Scientist: The site on this bacterial RelE/StbE family addiction module toxin mixes greasy side chains with lysines and glutamates. How can a nanobody cover the nonpolar patches while accommodating both kinds of charge?

The target is: MLKPIHLRLFEKEVVKAKKRGKDIEKLKEVMKLLTLDGPLPPKNRNHKLKGDYVGYWECHIEPDWLLVYKKTETEIIFARTGSHSDLF

The starting nanobody is: QVQLVESGGGLVQAGDSLRLSCAASGRISILAAMGWFRQALGKEREFVAVISWDDGTTYYTDSVKGRFTISRDNAKNTVYLQMNSLKPEDTAVYYCARAEIGGGGGTIDESEYDYWGQGTQVTVSS

Computed backbone of the complex, before any changes:
């Protein structure tokens, strides 16, 4: 089981998503799967990011609700969450 | 990295009330859940109550519904357990615990909790 790390910007973005009426339980479910270091279901379309985000991964909570994270051997770092336009 | 400290336990009579407190040394994430568990002598530790930090949604084990109330104070990073109409079978060591990512059906499972207090004794005499 990886140690979860929540970046401060990520936490602000969770608050923003909640205020917009997003179902935070969906986000928590994906985060729990990642924390167990298990594979995500195909529906989450998990993939590596490139360019300035080398080393990070992106998955979809919903079609336009993204979670950006990075894994080490011992930690899972939750970096960003939000719509594609808000994050990129 | 988070330290949890329970307080408020003691010896009381059946029918009395007690309020337990659990103070966290650090900030509790909006994604977290805080729970109370208890362990009676010679028994396995069991779930009592949980509160989600984001919206305050609560869930209780059946044997305490209507008698116990879990609540939170986000500003103080503190969770409470108000225990009313106490019975001898409520006698146990009560533990405060935190799940860093709460929610879902698994928050009644103690394996979901990664930080634990040292416990506070509650003894209810007849």
């Amino acid at each position: 089981m990886l140690k979860p790390i929540h970046l401060r910007l990520f936490e602000k973005e969770v608050v923003k998503a909640k205020k917009r009426g997003k179902d935070i339980e969906k986000l928590k479910e994906v985060m729990k799967l990642l924390t167990l270091d298990g594979p995500l279901p195909p529906k989450n379309r998990n993939h590596k990011l490139k360019g300035d985000y080398v080393g990070y991964w992106e998955c979809h909570i919903e079609p336009d609700w993204l979670l950006v994270y990075k894994k080490t051997e011992t930690e899972i770092i939750f970096a960003r969450t939000g719509s594609h336009s808000d994050l990129f | 990295q988070v330290q949890l400290v329970e307080s408020g336990g003691g010896l009381v009579q059946a029918g009395d009330s007690l309020r337990l407190s659990c103070a966290a040394s650090g900030r509790i994430s909006i994604l977290a859940a805080m729970g109370w568990f208890r362990q009676a002598l010679g028994k396995e530790r069991e779930f009592v109550a949980v509160i989600s930090w984001d919206d305050g949604t609560t869930y209780y084990t059946d044997s305490v519904k209507g008698r116990f109330t879990i609540s939170r104070d986000n500003a103080k990073n503190t969770v409470y357990l108000q225990m009313n109409s106490l019975k001898p079978e409520d006698t146990a060591v009560y533990y405060c615990a935190r799940a860093e990512i709460g929610g879902g059906g698994g928050t009644i499972d103690e394996s979901e909790y990664d930080y634990w207090g040292q416990g506070t004794q509650v003894t209810v005499s007849s």

Colleague: All structures and binding effects here are computed, and none has been tested experimentally. Numbering is sequential along each chain, without an antibody scheme. Every edit is to the nanobody, and each mutant is compared with the running best.

Scientist: What do arginine 27 to lysine in CDR1 and isoleucine 101 to threonine in CDR3 do together?

Colleague: The mutant scores below the start and has no reliable pose. Arg27 originally forms a salt bridge with target Glu11, while Ile101 packs against target Pro4, Lys28, Met31 and Lys32. Smaller, polar threonine may suit that patch poorly, but either edit could be responsible.

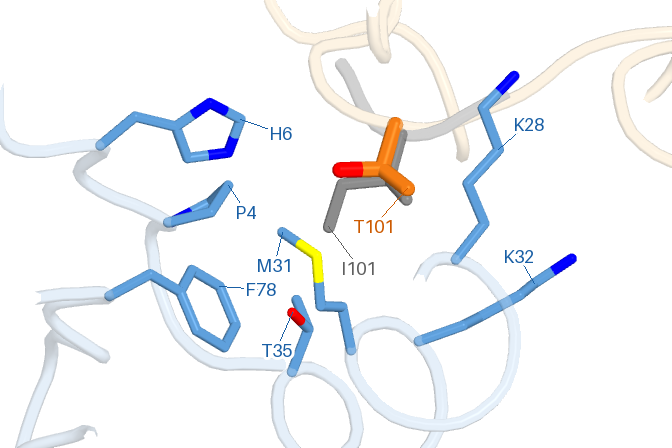
Isoleucine 101 to threonine near target Pro4, Met31 and Lys32, with the old side chain gray, the new orange and target residues blue. Only one of the repeated predictions is pictured each time, with dashes for its possible hydrogen bonds; the text counts only contacts that most of the models share.

Scientist: And glycine 104 to aspartate with glycine 105 to valine, in CDR3?

Colleague: Predicted affinity is essentially unchanged, so both glycines stay. Gly104's backbone hydrogen bond to target Glu25 gives way to packing, which brings two negative charges together. Position 105 makes no lasting contact either way.

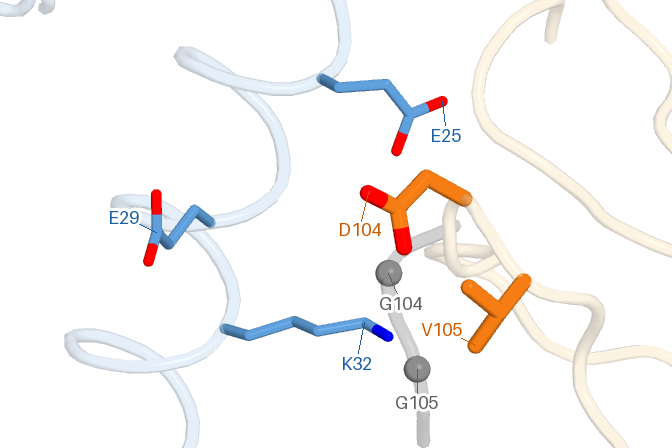
Glycine 104 to aspartate and glycine 105 to valine, with target Glu25, Glu29 and Lys32.

Scientist: What about aspartate 114 to leucine, later in CDR3?

Colleague: It is superior by the score and becomes the running best. Asp114 has no stable contact, whereas leucine rests against target Pro4, plausibly a good nonpolar match. The binder's Ser29 also gains a hydrogen bond to target Glu11.

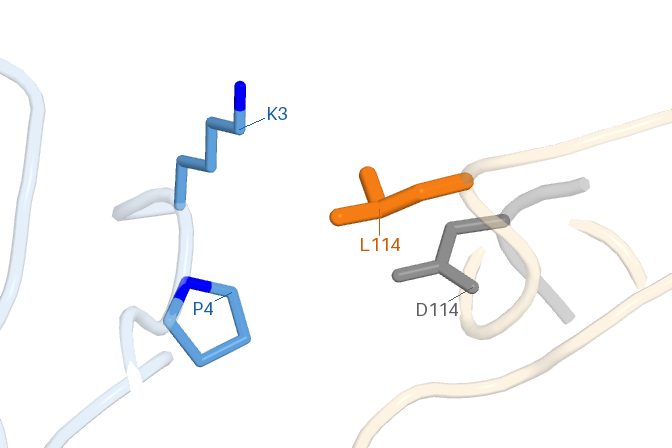
Aspartate 114 to leucine, beside target Lys3 and Pro4.

Scientist: Glycine 102 to glutamate, in the same loop?

Colleague: Predicted affinity decreases. A backbone hydrogen bond to target Lys28 is exchanged for a salt bridge, but the new acid sits near target Glu25, and Ser29 loses its bond to Glu11. The loop may accommodate a side chain poorly here.

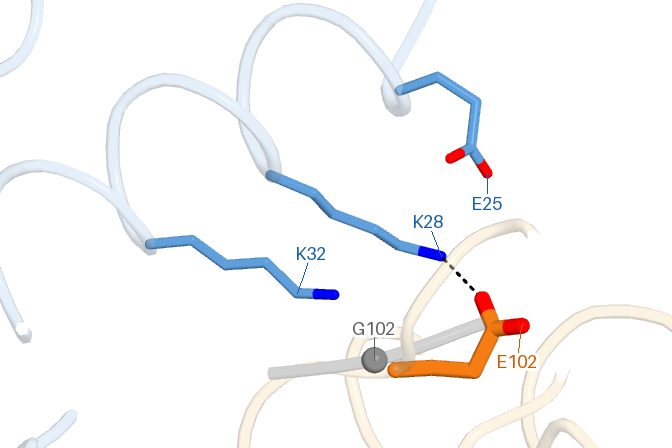
Glycine 102 to glutamate, with target Glu25, Lys28 and Lys32.

Scientist: How do serine 29 to tyrosine and leucine 31 to lysine fare in CDR1?

Colleague: Together they score far below the running best, with no dependable pose. Ser29 had bonded to target Glu11, and Leu31 had nestled among target His6, Phe10, Val14, Lys28 and Met31. Burying a charge there is probably costly, though this pair cannot separate the edits.

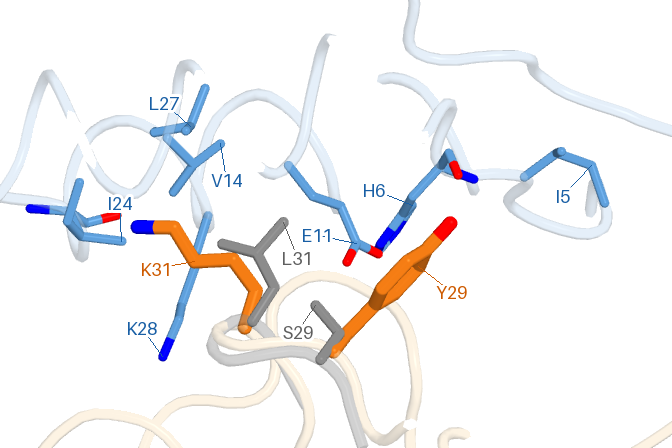
Serine 29 to tyrosine and leucine 31 to lysine, laid onto the earlier pose near target His6, Glu11 and Val14.

Scientist: What happens with glutamate 100 to lysine in CDR3?

Colleague: That mutant is inferior by the score. Lysine keeps glutamate's packing on target Pro4, hydrogen-bonds to its backbone and reaches target His6. The binder's Asp55 ends up near target Glu25, a possible repulsion, but the contacts offer no clear explanation.

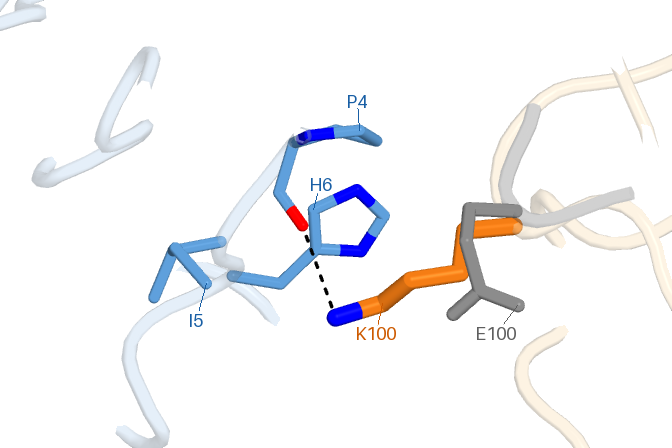
Glutamate 100 to lysine, with target Pro4, Ile5 and His6.

Scientist: And serine 29 to tyrosine alone?

Colleague: Predicted affinity increases greatly, and this becomes the running best. In place of serine's bond to target Glu11, tyrosine packs against Ile5, His6 and Glu11 and bonds to the His6 backbone. The binder's Arg27 and Ile30 gain hydrogen bonds too, although some packing disappears, including Leu114's on Pro4. The ring seems to bridge the target's strand and helix. This points to Lys31 as the earlier pair's problem.

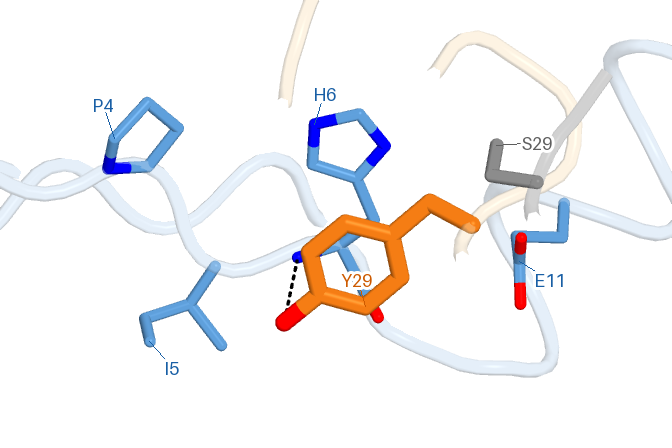
Serine 29 to tyrosine, with target Ile5, His6 and Glu11.

Scientist: Glutamate 100 to threonine?

Colleague: It scores far below the running best. Threonine still touches target Pro4, but the backbone hydrogen bond Glu100 now makes to target His6 is gone, and neighboring Ile101 loses target Pro4 and Phe78. Glutamate may help position this stretch of loop.

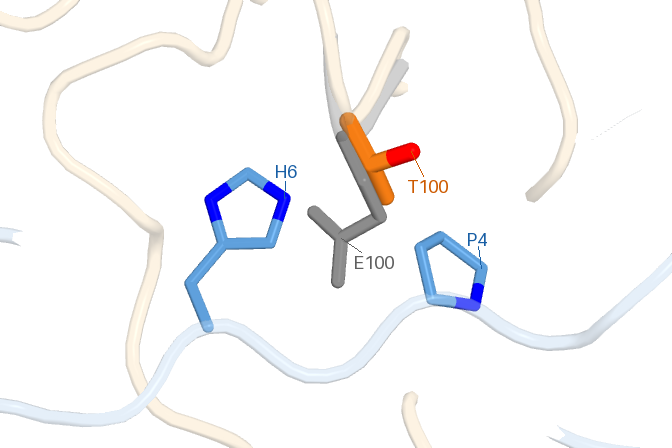
Glutamate 100 to threonine, beside target Pro4 and His6.

Scientist: What does serine 111 to methionine do in CDR3?

Colleague: The two designs score about level, so serine stays. Either side chain only grazes target Met1, apparently too peripheral to matter.

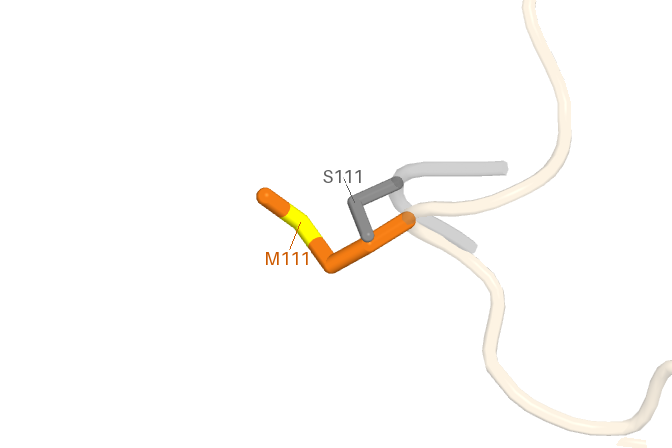
Serine 111 to methionine, with no target residue close enough to draw.

Scientist: And glycine 103 to phenylalanine with aspartate 109 to serine, both in CDR3?

Colleague: This mutant scores above the running best and replaces it. Neither original residue holds a steady contact, nor does Ser109. Phe103 bonds through its backbone to target Lys32, and Gly102 switches its bond from Lys28 to Lys32. The binder's Asp54, in CDR2, moves its salt bridge from target Lys18 to Lys28, near Glu25. A reshaped loop could explain the gain, but neither edit can be credited alone.

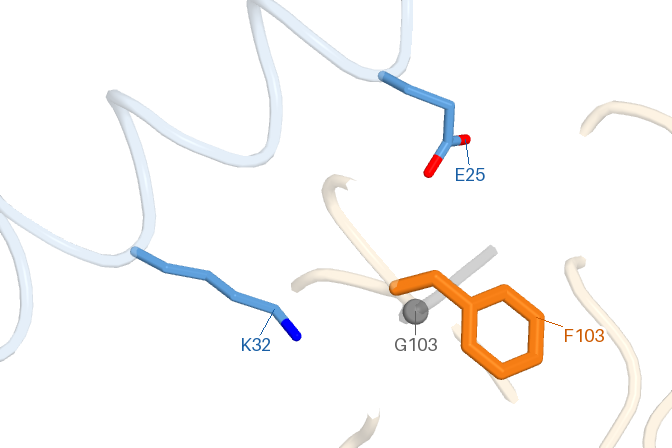
Glycine 103 to phenylalanine, with target Glu25 and Lys32.

Scientist: Leucine 31 to proline?

Colleague: Predicted affinity decreases sharply, and no convincing pose emerges. Leucine had filled the space among target Phe10, Val14, Lys28 and Met31. Proline is shorter and constrains the backbone, so, like lysine, it probably cannot supply that nonpolar fit.

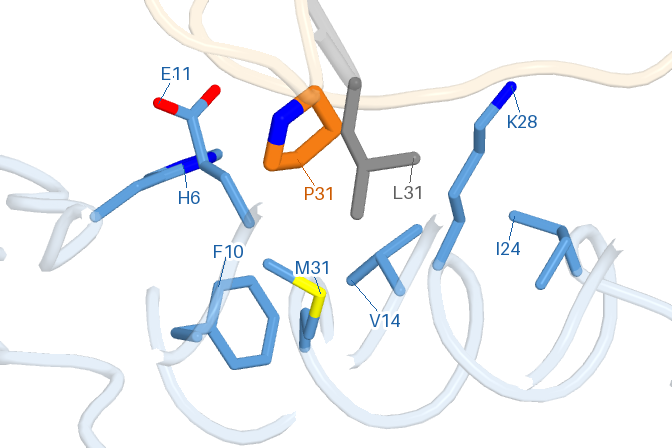
Leucine 31 to proline, laid onto the earlier pose near target Phe10, Val14 and Met31.

Scientist: What about phenylalanine 103 to aspartate with threonine 107 to tyrosine, in CDR3?

Colleague: The score hardly moves, and neither edit is kept. Both original residues make backbone hydrogen bonds to target Lys32. Asp103 forms a salt bridge with it instead, though close to target Glu25, while Tyr107 has no persistent contact. Gains and losses may cancel, and the phenyl ring seems dispensable.

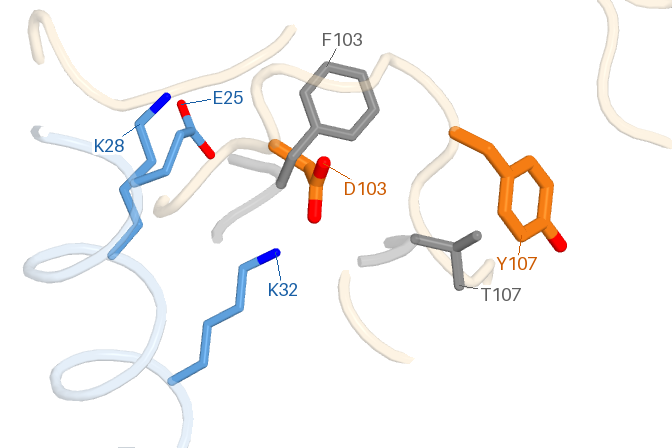
Phenylalanine 103 to aspartate and threonine 107 to tyrosine, with target Glu25, Lys28 and Lys32.

Scientist: Glycine 102 to tryptophan?

Colleague: The mutant is inferior by the score. Its backbone bond shifts from target Lys32 to Lys28, and the binder's Leu31 loses its packing on target Phe10 and Lys28. The large ring gains no packing of its own to compensate.

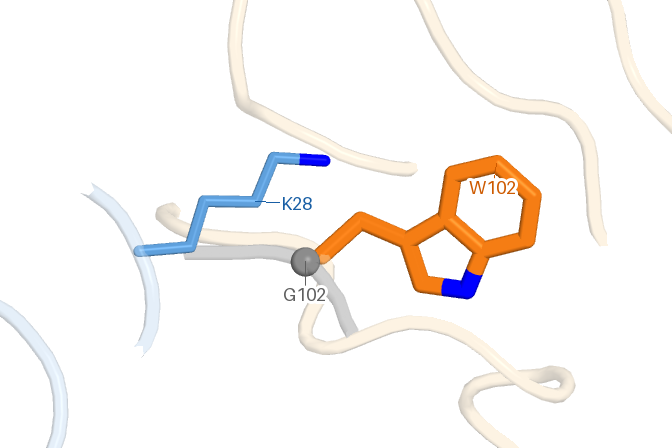
Glycine 102 to tryptophan, beside target Lys28.

Scientist: What if we take tyrosine 29 to serine?

Colleague: Predicted affinity decreases steeply. Serine bonds to target Glu11 but cannot replace the ring's packing on Ile5, His6 and Glu11. The binder's Arg27 and Ile30 lose their links to Glu11, and Arg27 its bond to His6, suggesting that tyrosine supports its neighbors.

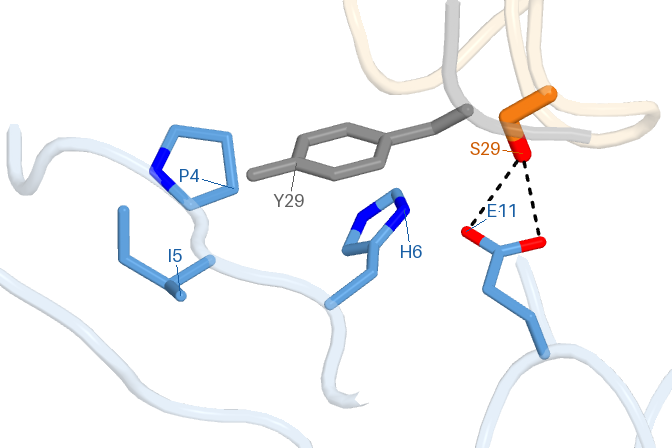
Tyrosine 29 to serine, with target Ile5, His6 and Glu11.

Scientist: And glycine 102 to valine?

Colleague: It scores far below the running best. The backbone bond again moves from target Lys32 to Lys28, and Leu31 slips off target Phe10 and Lys28. Valine's branching may restrict the loop especially severely.

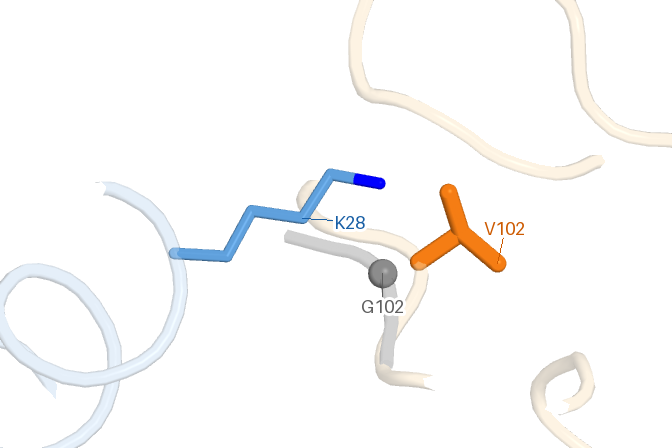
Glycine 102 to valine, beside target Lys28.

Scientist: Glycine 102 to alanine?

Colleague: Predicted affinity decreases. The same backbone bond switches to target Lys28, and both Leu31's packing and Asp54's salt bridge with that lysine disappear. Since even a methyl group is unfavorable, the loop probably needs glycine's backbone freedom or the close approach it allows.

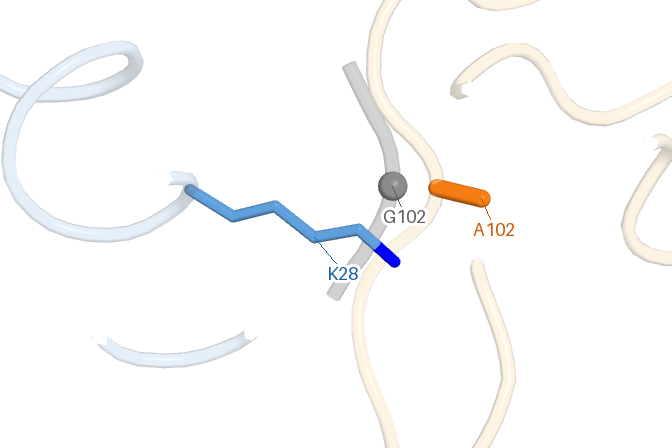
Glycine 102 to alanine, beside target Lys28.

Scientist: Which design is best overall?

Colleague: The one carrying serine 29 to tyrosine, glycine 103 to phenylalanine, aspartate 109 to serine and aspartate 114 to leucine. It scores far above the start, with a confidently predicted interface.

Its sequence is: QVQLVESGGGLVQAGDSLRLSCAASGRIYILAAMGWFRQALGKEREFVAVISWDDGTTYYTDSVKGRFTISRDNAKNTVYLQMNSLKPEDTAVYYCARAEIGFGGGTISESEYLYWGQGTQVTVSS

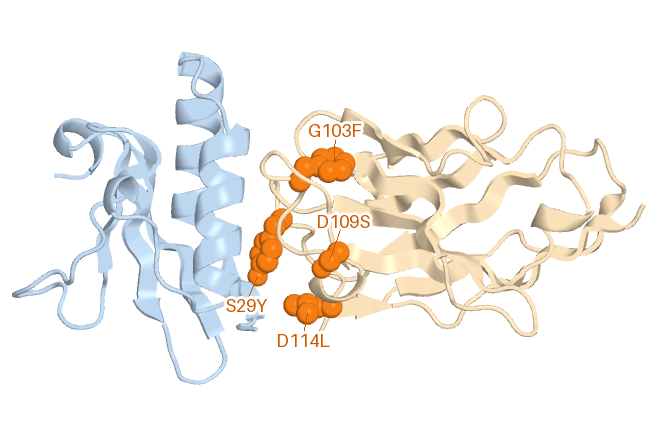
The final complex, with the target pale blue, the nanobody pale orange and side chains differing from the start as orange spheres.

Scientist: So what does this target want from a binder?

Colleague: The predictions favor an aromatic Tyr29 across target Ile5, His6 and Glu11, and a nonpolar Leu31 against target Phe10, Val14 and Met31. They favor keeping Glu100 by the target's strand, glycine at 102, and leucine at 114 near target Lys3 and Pro4. Ile101 on the nonpolar patch and Arg27 paired with target Glu11 look worth preserving, though they were only changed together. Binder positions 103 to 105, 107 and 111 appear more tolerant.

The models argue against lysine or proline at 31, shrinking Tyr29 to serine, lysine or threonine at 100, and every side chain tried at 102. Acids aimed at target Lys28 or Lys32 also land near Glu25, and those new salt bridges bring no net predicted gain.